# Fitting an antibody to a bacterial prolyl isomerase

An arginine sits in a helix of this peptidyl-prolyl cis-trans isomerase from Flavobacteriales, just past an acidic loop. Its long, positively charged side chain is the site's landmark.

The target: MIRLLIVSIFLFTACKSKVVQYPVDYDKDEFMKFSQDRNKEILEEDNQLIKNYIDSTGVNYSKTNFGFWISNSAQYTETMAKGGDYVKYEYEVLDFDNNVVYSKKELGINDAILGKEDLPRGLHVTLQLIEKGDSATALYPSFLAFGGYGDRDRVGGNAPLIFKVKVLDIKKSAKQNPKN

The starting antibody Fv: VH: EVQLQQSGPELVQPGASVKISCKTSGYRFTSRSIHWVKQSHGKSLEWIGGIKPKYGIISYKQSFKDKATLTVDKSSSTAYMELNSLTSEDSAVYYCATYLLDYWGQGTLVTVSA VL: DILLTQSPAILSVSPGERVSFSCRASQSVVLFLHWFQQRINGSPRLLIEYANRLVSGIPSRFSGSGSGTDFTLTINSVESEDIADYYCQQDLFEPLTFGSGTKLEIK

Co-folded model of the target and the binder:
């Protein structure tokens, strides 16, 4: 009885201590600096982990202007996906120890209208960087994956991830010309 | 067409609570997060938080964590924000908006009488 | 929190002039910076997403540029309907934050 209560208290206390890190009555300038320093630290740690991973694999990755790395990307063509287009794709999610977090089989075939649905930010961009029928491996810092909250399932907060993505189909939206 | 229709203006006393509704139409309600934004008179926009309707996943700006409560009703495609313990500093226009902040409600004026 | 500093606070220009709005972030937001227009008594309207992507239905006289910490919104030839407040907004880091705004006036 007492040992179970102590364990439960410690588990709840640990969860509460993370939430209580933010002061209730704060000086605005102190809170902004604390938040900015924490964001920088998380991003630097994620980027360093990704760079170490790239070095260890020997695979040639390119850093995108969006702040993630990708194994295959193309210069934009009119046939590639952009905001408003319908995209059909499949993907797999791994951690940086190459453990499968979500398998391709489990996730199945997915679709989205780009820019209109709530996708992980890195995935949203990745779908616009590869041609129909092509695949790429994308290496995301945590903010471009599931962010500080994770997905409330298998992915905890501040988790950098590997996405292996294949674009199966793209249906271009009709282009509307402005008329005055 | 995507539309967000907010509840009407509120005049309330200090210490009271108010619940603002945001009824959506023209898209699949569970496919987009709903965000809430405060705009005090003559001031910039301030993000309050967001809710993902499918699973009820909520993010708050820390300063609003004890002030605001975000909920959804999937059956009516409606998002809600409740503001508690109102003070004059809570007097503002409050907006709801869909993910990427691309569609906005018309705003709800909340006035807390001093 | 990411502070977005917009300058100047007020721009007064004549119709047909080119105008530029500045937004500076307190740390890099890469390309996760968006621009909004808000007319008097109106809700915000998204103009530019991801620093430089013009939103469908927005006039081509609007354009965006920059990355990292320094961003610019440009109107090549200002029209009377462009009288509004303009805000930058970042969504790379939570909390999402907006700039202080720039008011555009037409002389």
């Amino acid at each position: 009885m007492i040992r179970l209560l102590i364990v439960s208290i410690f588990l709840f206390t640990a969860c509460k201590s993370k939430v209580v890190q933010y002061p209730v009555d704060y000086d605005k300038d102190e809170f902004m600096k604390f938040s900015q320093d924490r964001n920088k630290e998380i991003l630097e740690e994620d980027n360093q982990l990704i760079k170490n991973y790239i070095d260890s694999t020997g695979v040639n990755y390119s850093k995108t202007n969006f702040g993630f790395w990708i194994s295959n990307s193309a210069q934009y063509t009119e046939t590639m996906a952009k905001g408003g287009d319908y995209v059909k794709y499949e993907y797999e999610v791994l951690d940086f120890d190459n453990n499968v977090v979500y398998s391709k089989k489990e996730l199945g075939i997915n679709d989205a209208i780009l820019g209109k649905e709530d996708l992980p930010r890195g995935l949203h961009v990745t779908l616009q960087l590869i041609e129909k029928g092509d695949s790429a491996t994308a290496l995301y810092p945590s903010f471009l994956a599931f962010g500080g909250y994770g997905d409330r399932d298998r992915v905890g907060g501040n988790a950098p991830l590997i996405f292996k993505v294949k674009v199966l189909d793209i249906k271009k939206s009709a282009k509307q010309n402005p008329k005055n | 067409e995507v539309q967000l229709q907010q509840s009407g203006p509120e005049l309330v006393q200090p210490g009271a609570s108010v619940k603002i509704s945001c009824k959506t139409s023209g898209y699949r309600f569970t496919s987009r997060s709903i965000h809430w934004v405060k705009q005090s008179h003559g001031k910039s926009l301030e993000w309050i938080g967001g809710i993902k309707p499918k699973y009820g996943i909520i993010s708050y700006k820390q300063s609003f964590k004890d002030k605001a409560t975000l909920t959804v009703d999937k059956s009516s495609s409606t998002a809600y924000m409740e503001l508690n313990s109102l003070t004059s500093e809570d007097s503002a226009v409050y907006y709801c908006a869909t993910y990427l902040l691309d569609y906005w409600g018309q705003g709800t004026l909340v006035t807390v009488s001093a | 929190d990411i502070l977005l500093t917009q300058s100047p606070a007020i721009l007064s220009v004549s119709p047909g002039e080119r105008v530029s709005f500045s937004c500076r972030a307190s740390q890099s937001v890469v390309l996760f910076l968006h621009w909004f227009q808000q007319r008097i008594n109106g809700s915000p309207r998204l103009l530019i997403e991801y620093a430089n992507r013009l939103v469908s239905g927005i006039p081509s006289r609007f354009s965006g540029s920059g990355s990292g910490t320094d961003f610019t919104l440009t109107i090549n030839s200002v029209e009377s309907e462009d009288i509004a407040d303009y805000y930058c907004q970042q969504d790379l880091f939570e909390p999402l934050t907006f700039g202080s705004g720039t008011k555009l006036e037409i002389k």

All structures and binding effects here are computed, not measured. Antibody residues carry VH or VL and are numbered sequentially along each chain; unprefixed residues are the target's. Each mutant is built on the reference, the best design so far, and compared with it.

## Around CDR-H1

Problem: The starting design has no reliable pose, so its contacts are unknown. Is VH S31->Y in CDR-H1 with VL E94->L in CDR-L3 a predicted upgrade or downgrade?

Solution: A downgrade. The pose stays uncertain, leaving no contacts to explain why.

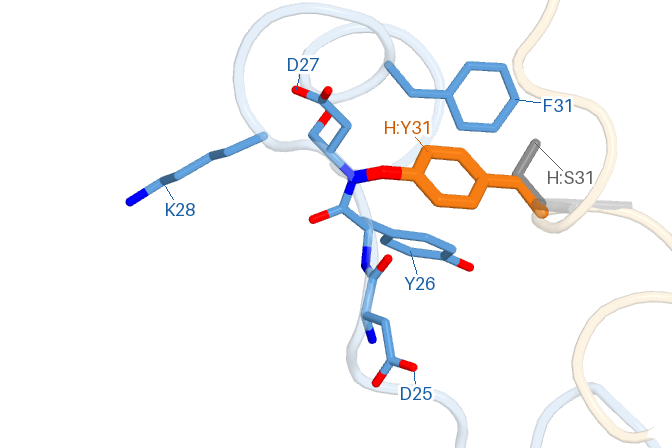
VH S31->Y near target D25, Y26 and F31, with the old binder overlaid on the new pose (old side chain gray, new orange, target blue). Here and below, any dashes link polar atoms that lie close in one sampled model; the text counts only contacts that most of the models share.

Problem: VH S31->D puts a negative charge at the same position. Should I prioritize it?

Solution: No, predicted binding falls, again without a trustworthy pose.

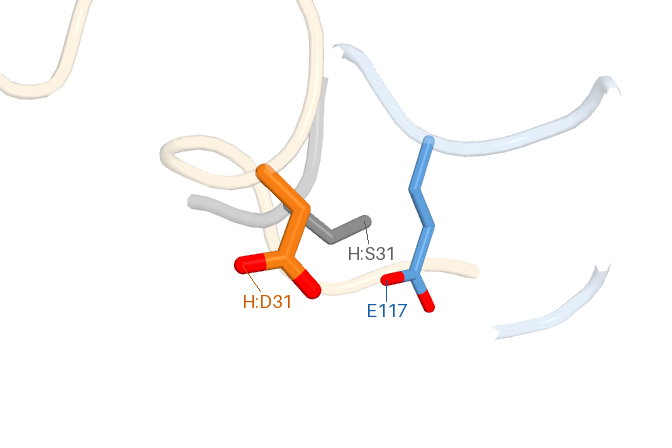
VH S31->D beside target E117.

Problem: VH G26->D replaces a flexible CDR-H1 glycine with an acid. Is it a predicted improvement?

Solution: Yes, and it becomes the reference. A pose emerges, but VH D26 holds no lasting contact, so the interface doesn't explain the gain.

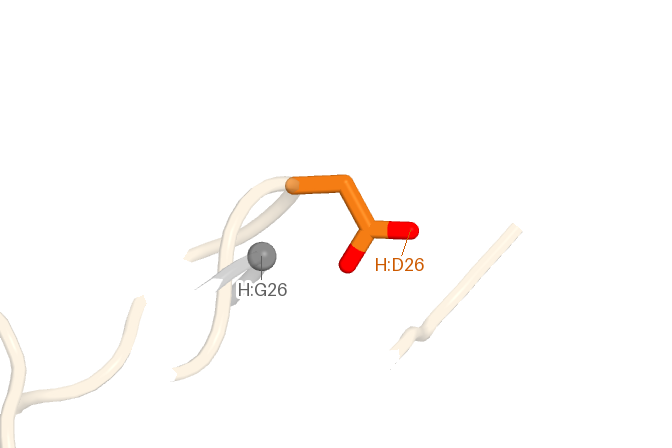
VH G26->D, with no target residue close enough to draw.

Problem: VH S31 now makes a backbone hydrogen bond with D118. VH Y99, in CDR-H3, lies against G115, E117 and D118 and hydrogen-bonds to the L119 backbone. Would VH S31->T with VH Y99->D outcompete the reference?

Solution: No, it is predicted to lose, and the pose becomes unreliable. Trading a ring for an acid beside two target acids may cause repulsion, though either mutation could be responsible.

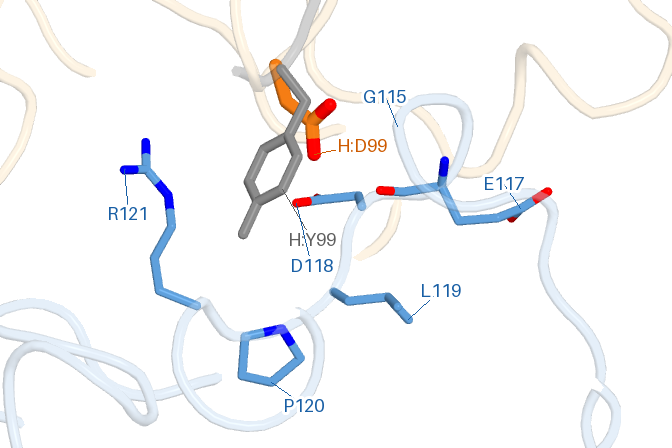
VH Y99->D with target G115 and E117 through R121.

## Near F66, F143 and K116

Problem: VL V30, in CDR-L1, rests on F66, while VL L54, in CDR-L2, has no stable contact. Is VL V30->L with VL L54->F a predicted upgrade or downgrade?

Solution: An upgrade, and both carry forward. The pose shifts and VH S31 loses its hydrogen bond. VL L30 grazes N65, F66, G67 and F143, and VL F54 brushes K82. Larger hydrophobic groups may help seat VL, but such light contacts explain little.

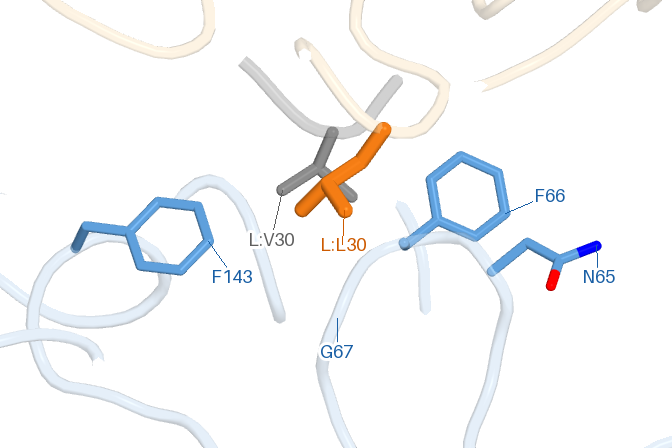
VL V30->L with target N65, F66, G67 and F143.

Problem: VL L92, in CDR-L3, leans on F143 and hydrogen-bonds to R121 through its backbone. Should I prioritize VL L92->K?

Solution: Yes, predicted binding rises, making this the reference. Both contacts survive, plausibly because lysine's hydrocarbon stem substitutes for leucine. The gain may come from elsewhere: VH S31 regains its bond, VH K52 meets D118, and VH D102 forms a salt bridge with K116.

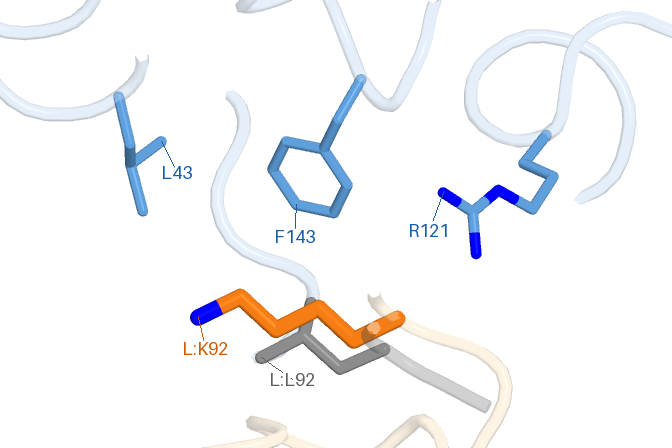
VL L92->K with target L43, R121 and F143.

Problem: VH D102, in CDR-H3, sits against K116 and pairs with its charge. Is VH D102->F a predicted improvement?

Solution: No, it's a large step backward, with no dependable pose. This arrangement probably relies on the salt bridge, which phenylalanine cannot make.

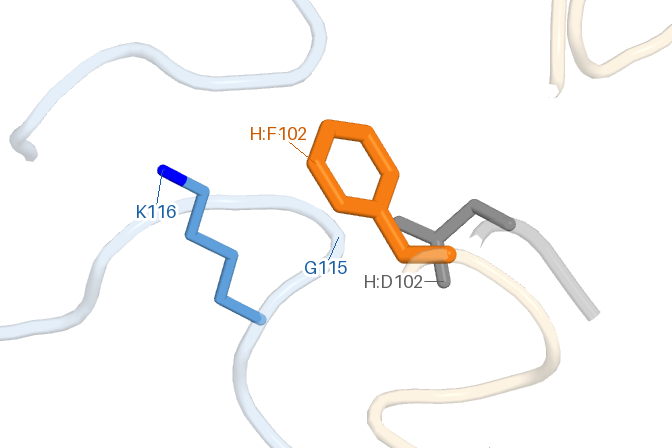
VH D102->F with target G115 and K116.

Problem: VL L30 skims the F66 and F143 patch, and VL R53, in CDR-L2, hydrogen-bonds to Q128. Would VL L30->G with VL R53->E outcompete the reference?

Solution: No, it is predicted to lose badly, and the pose is again uncertain. Removing the leucine side chain, reversing the charge, or both may unseat VL.

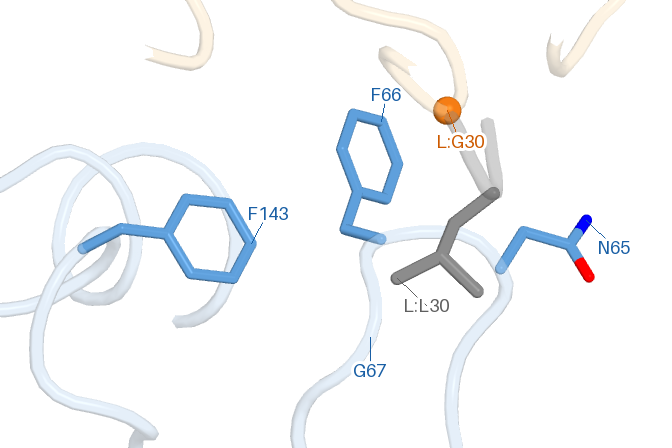
VL L30->G with target N65, F66, G67 and F143.

## CDR-H3 and its VL neighbors

Problem: VH S59, in CDR-H2, touches Y149, while framework residue VL E49 has no persistent partner. Is VH S59->T with VL E49->F a predicted upgrade or downgrade?

Solution: A large downgrade. VH T59 keeps Y149 and VL F49 reaches G83. VH Y103, VL Y50 and VL S56 gain contacts, but VL F93 leaves F143 and VL S56 leaves Q176. The ring may fit poorly near polar H124 and Q128, though its effect isn't isolated.

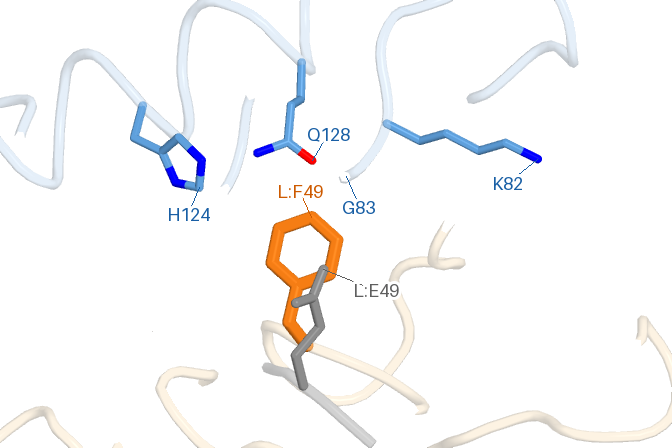
VL E49->F with target K82, G83, H124 and Q128.

Problem: VH S33, in CDR-H1, grazes D118; VH Y103, in CDR-H3, rests on K116; and VL F93, in CDR-L3, covers N39 and F143. Should I prioritize VH S33->T, VH Y103->N and VL F93->L together?

Solution: No, predicted binding falls sharply. VH T33 hydrogen-bonds to D118, but VH N103 only brushes K116 and VL L93 loses steady contact. The pose shifts, gaining a VH E1 salt bridge to K175 while CDR-H2 loses contacts with D118, Y149 and R152. New polar bonds apparently cannot offset the lost packing.

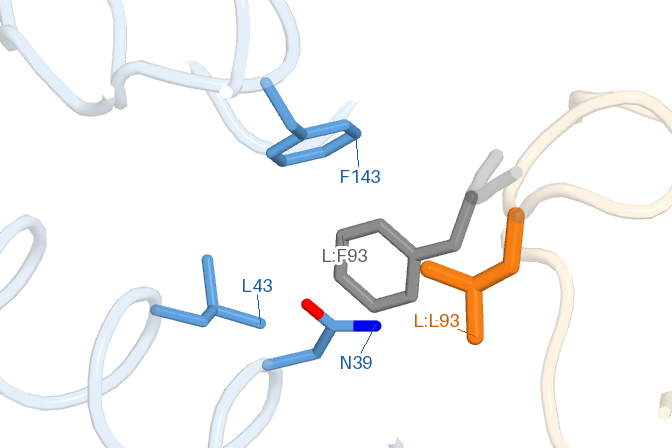
VL F93->L with target N39, L43 and F143.

Problem: VH D102 pairs with K116, VL R53 bonds to Q128, and neighboring VL N52 has no regular contact. Is combining VH D102->F, VL N52->F and VL R53->M a predicted improvement?

Solution: Yes, and all three join the reference. In a shifted pose, VL F52 and VL M53 pack against F66 and Y76, with the methionine also touching Q128. VH F102 lies over G83, G84 and G115, where the absence of side chains suits a flat ring. VH D26 takes over the K116 salt bridge, while VH S31 and VH K52 release D118.

VH D102->F alone is predicted to hurt badly, so the new hydrophobic VL contacts probably support a pose that accommodates it.

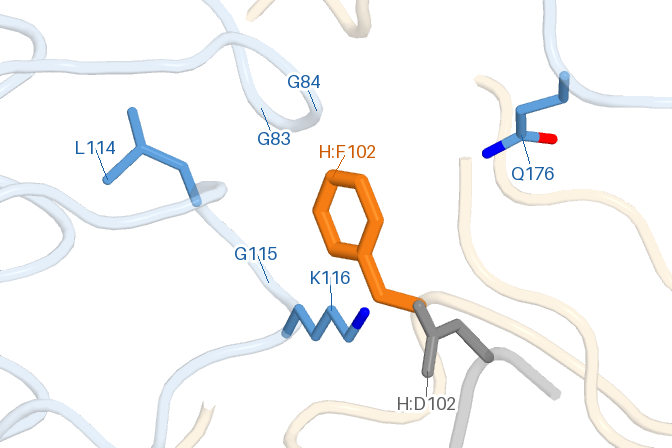
VH D102->F with target G83, G84, G115 and K116.

Problem: In CDR-H3, VH L100 contacts H124, VH F102 covers the glycines, and VH Y103 touches K116. Would VH L100->I, VH F102->S and VH Y103->W together outcompete the reference?

Solution: No, the mutant is predicted to lose. VH W103 keeps K116, but VH I100 moves to G115, and VH S102 bonds to the G115 backbone without covering G83 or G84. VH S33 also loses its hydrogen bonds to D118. These losses likely outweigh the new contacts.

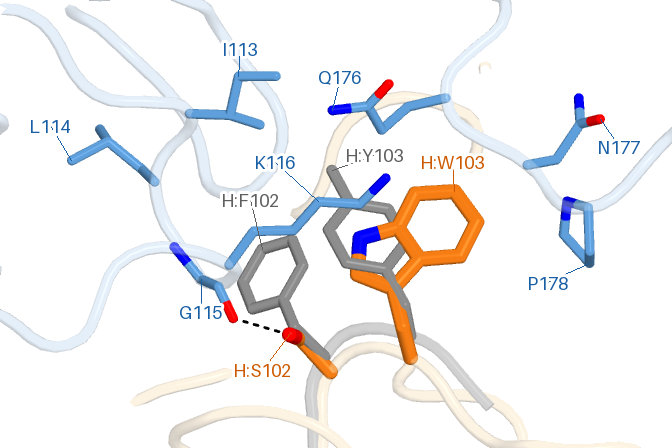
VH Y103->W and VH F102->S with target I113 through K116 and Q176.

## R121 and the rim

Problem: VL D91, in CDR-L3, holds R121 with a salt bridge and a backbone hydrogen bond. Is VL D91->R a predicted upgrade or downgrade?

Solution: A large downgrade, with no credible pose. Two arginines likely repel where opposite charges had paired.

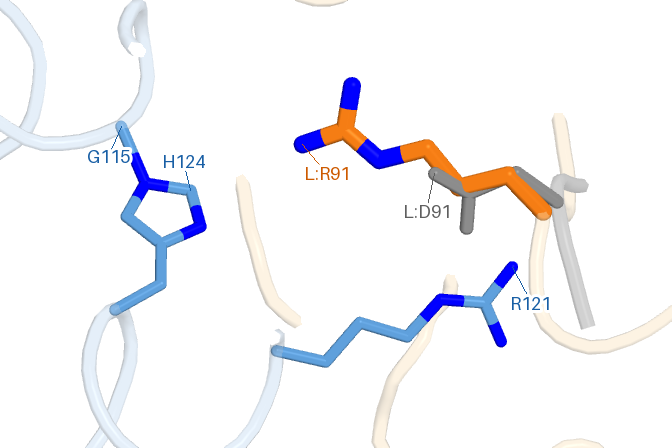
VL D91->R with target G115, R121 and H124.

Problem: VH T30, in CDR-H1, makes no consistent contact. Should I prioritize VH T30->R?

Solution: No particular reason; predicted binding is about unchanged, and the reference stays. The arginine finds no partner either, and only minor packing changes occur near G115 and K116.

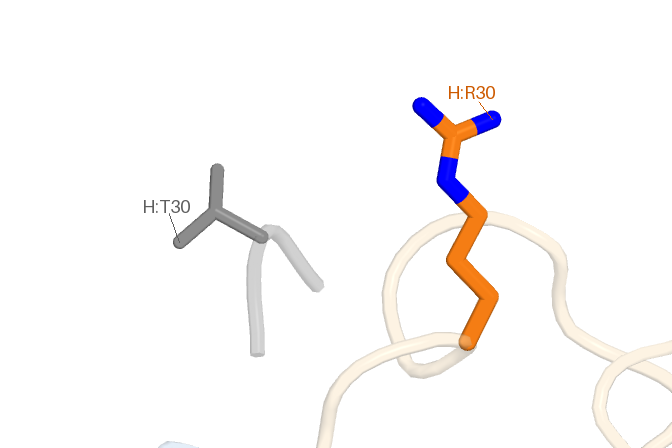
VH T30->R, with the old binder overlaid on the new pose and no target residue close enough to draw.

Problem: VL S56, in CDR-L2, bonds backbone to backbone with G83, touches G84 and hydrogen-bonds to D85. Is VL S56->T a predicted improvement?

Solution: No, it's on par and isn't kept. Threonine retains the hydroxyl and all three contacts, and its added touch on S173 apparently counts for little.

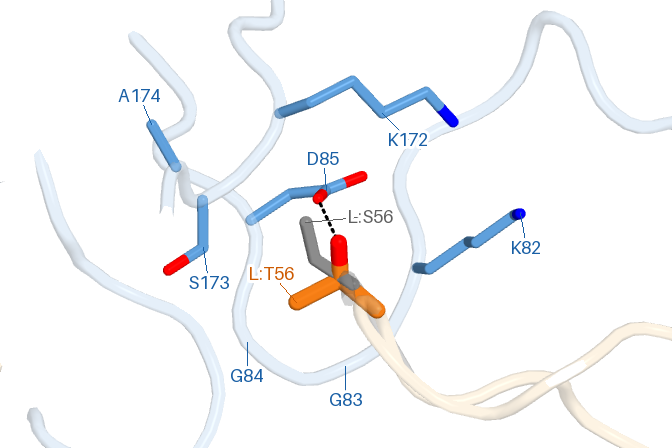
VL S56->T with target K82 through D85 and S173.

Problem: VH F29, in CDR-H1, has no lasting target contact. Would VH F29->I outcompete the reference?

Solution: Plausibly not; the predictions look evenly matched, so the reference stands. Isoleucine also stays off the target, which probably explains the tie.

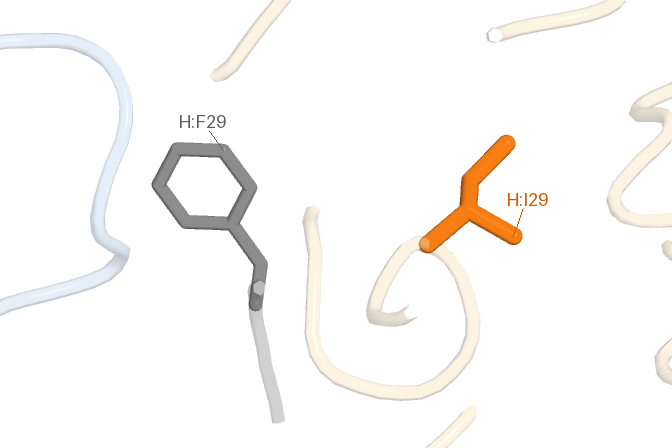
VH F29->I, with the old binder overlaid on the new pose and no target residue close enough to draw.

## The whole interface

The best design carries VH G26->D and D102->F, plus VL V30->L, N52->F, R53->M, L54->F and L92->K. It has a confidently modelled interface and is predicted to bind far better than the start.

Its sequence: VH: EVQLQQSGPELVQPGASVKISCKTSDYRFTSRSIHWVKQSHGKSLEWIGGIKPKYGIISYKQSFKDKATLTVDKSSSTAYMELNSLTSEDSAVYYCATYLLFYWGQGTLVTVSA VL: DILLTQSPAILSVSPGERVSFSCRASQSVLLFLHWFQQRINGSPRLLIEYAFMFVSGIPSRFSGSGSGTDFTLTINSVESEDIADYYCQQDKFEPLTFGSGTKLEIK

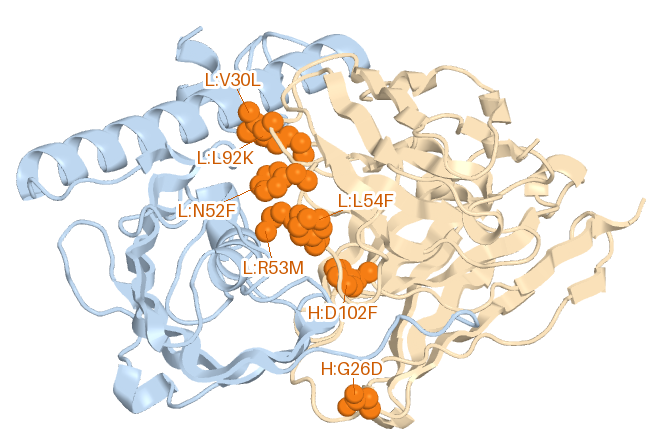
The final complex, with the target pale blue, the binder pale orange and side chains that differ from the start as orange spheres.

The predictions favor acids facing the target's positive charges: VL D91 at R121 and VH D26 at K116. They favor aromatic or hydrophobic side chains at VL 31, 32, 50 and 52 through 54, across the surface formed by F66, Y76 and F143. In CDR-H3, the preferred set is VH Y99 along E117 and D118, VH L100 on H124, VH Y103 on K116 and, given the hydrophobic CDR-L2, VH F102 over the glycines.

Polar groups complete the modelled fit: VH S33 at D118, VL E49 at H124 and Q128, and a small hydroxyl at VL 56 for D85. VH 29 and 30 tolerate the substitutions tried.

The predictions argue against placing like charges together, replacing VH S31, shrinking interface aromatics, or removing the acid partner of K116 without a substitute, although several of these warnings rest on combined mutations.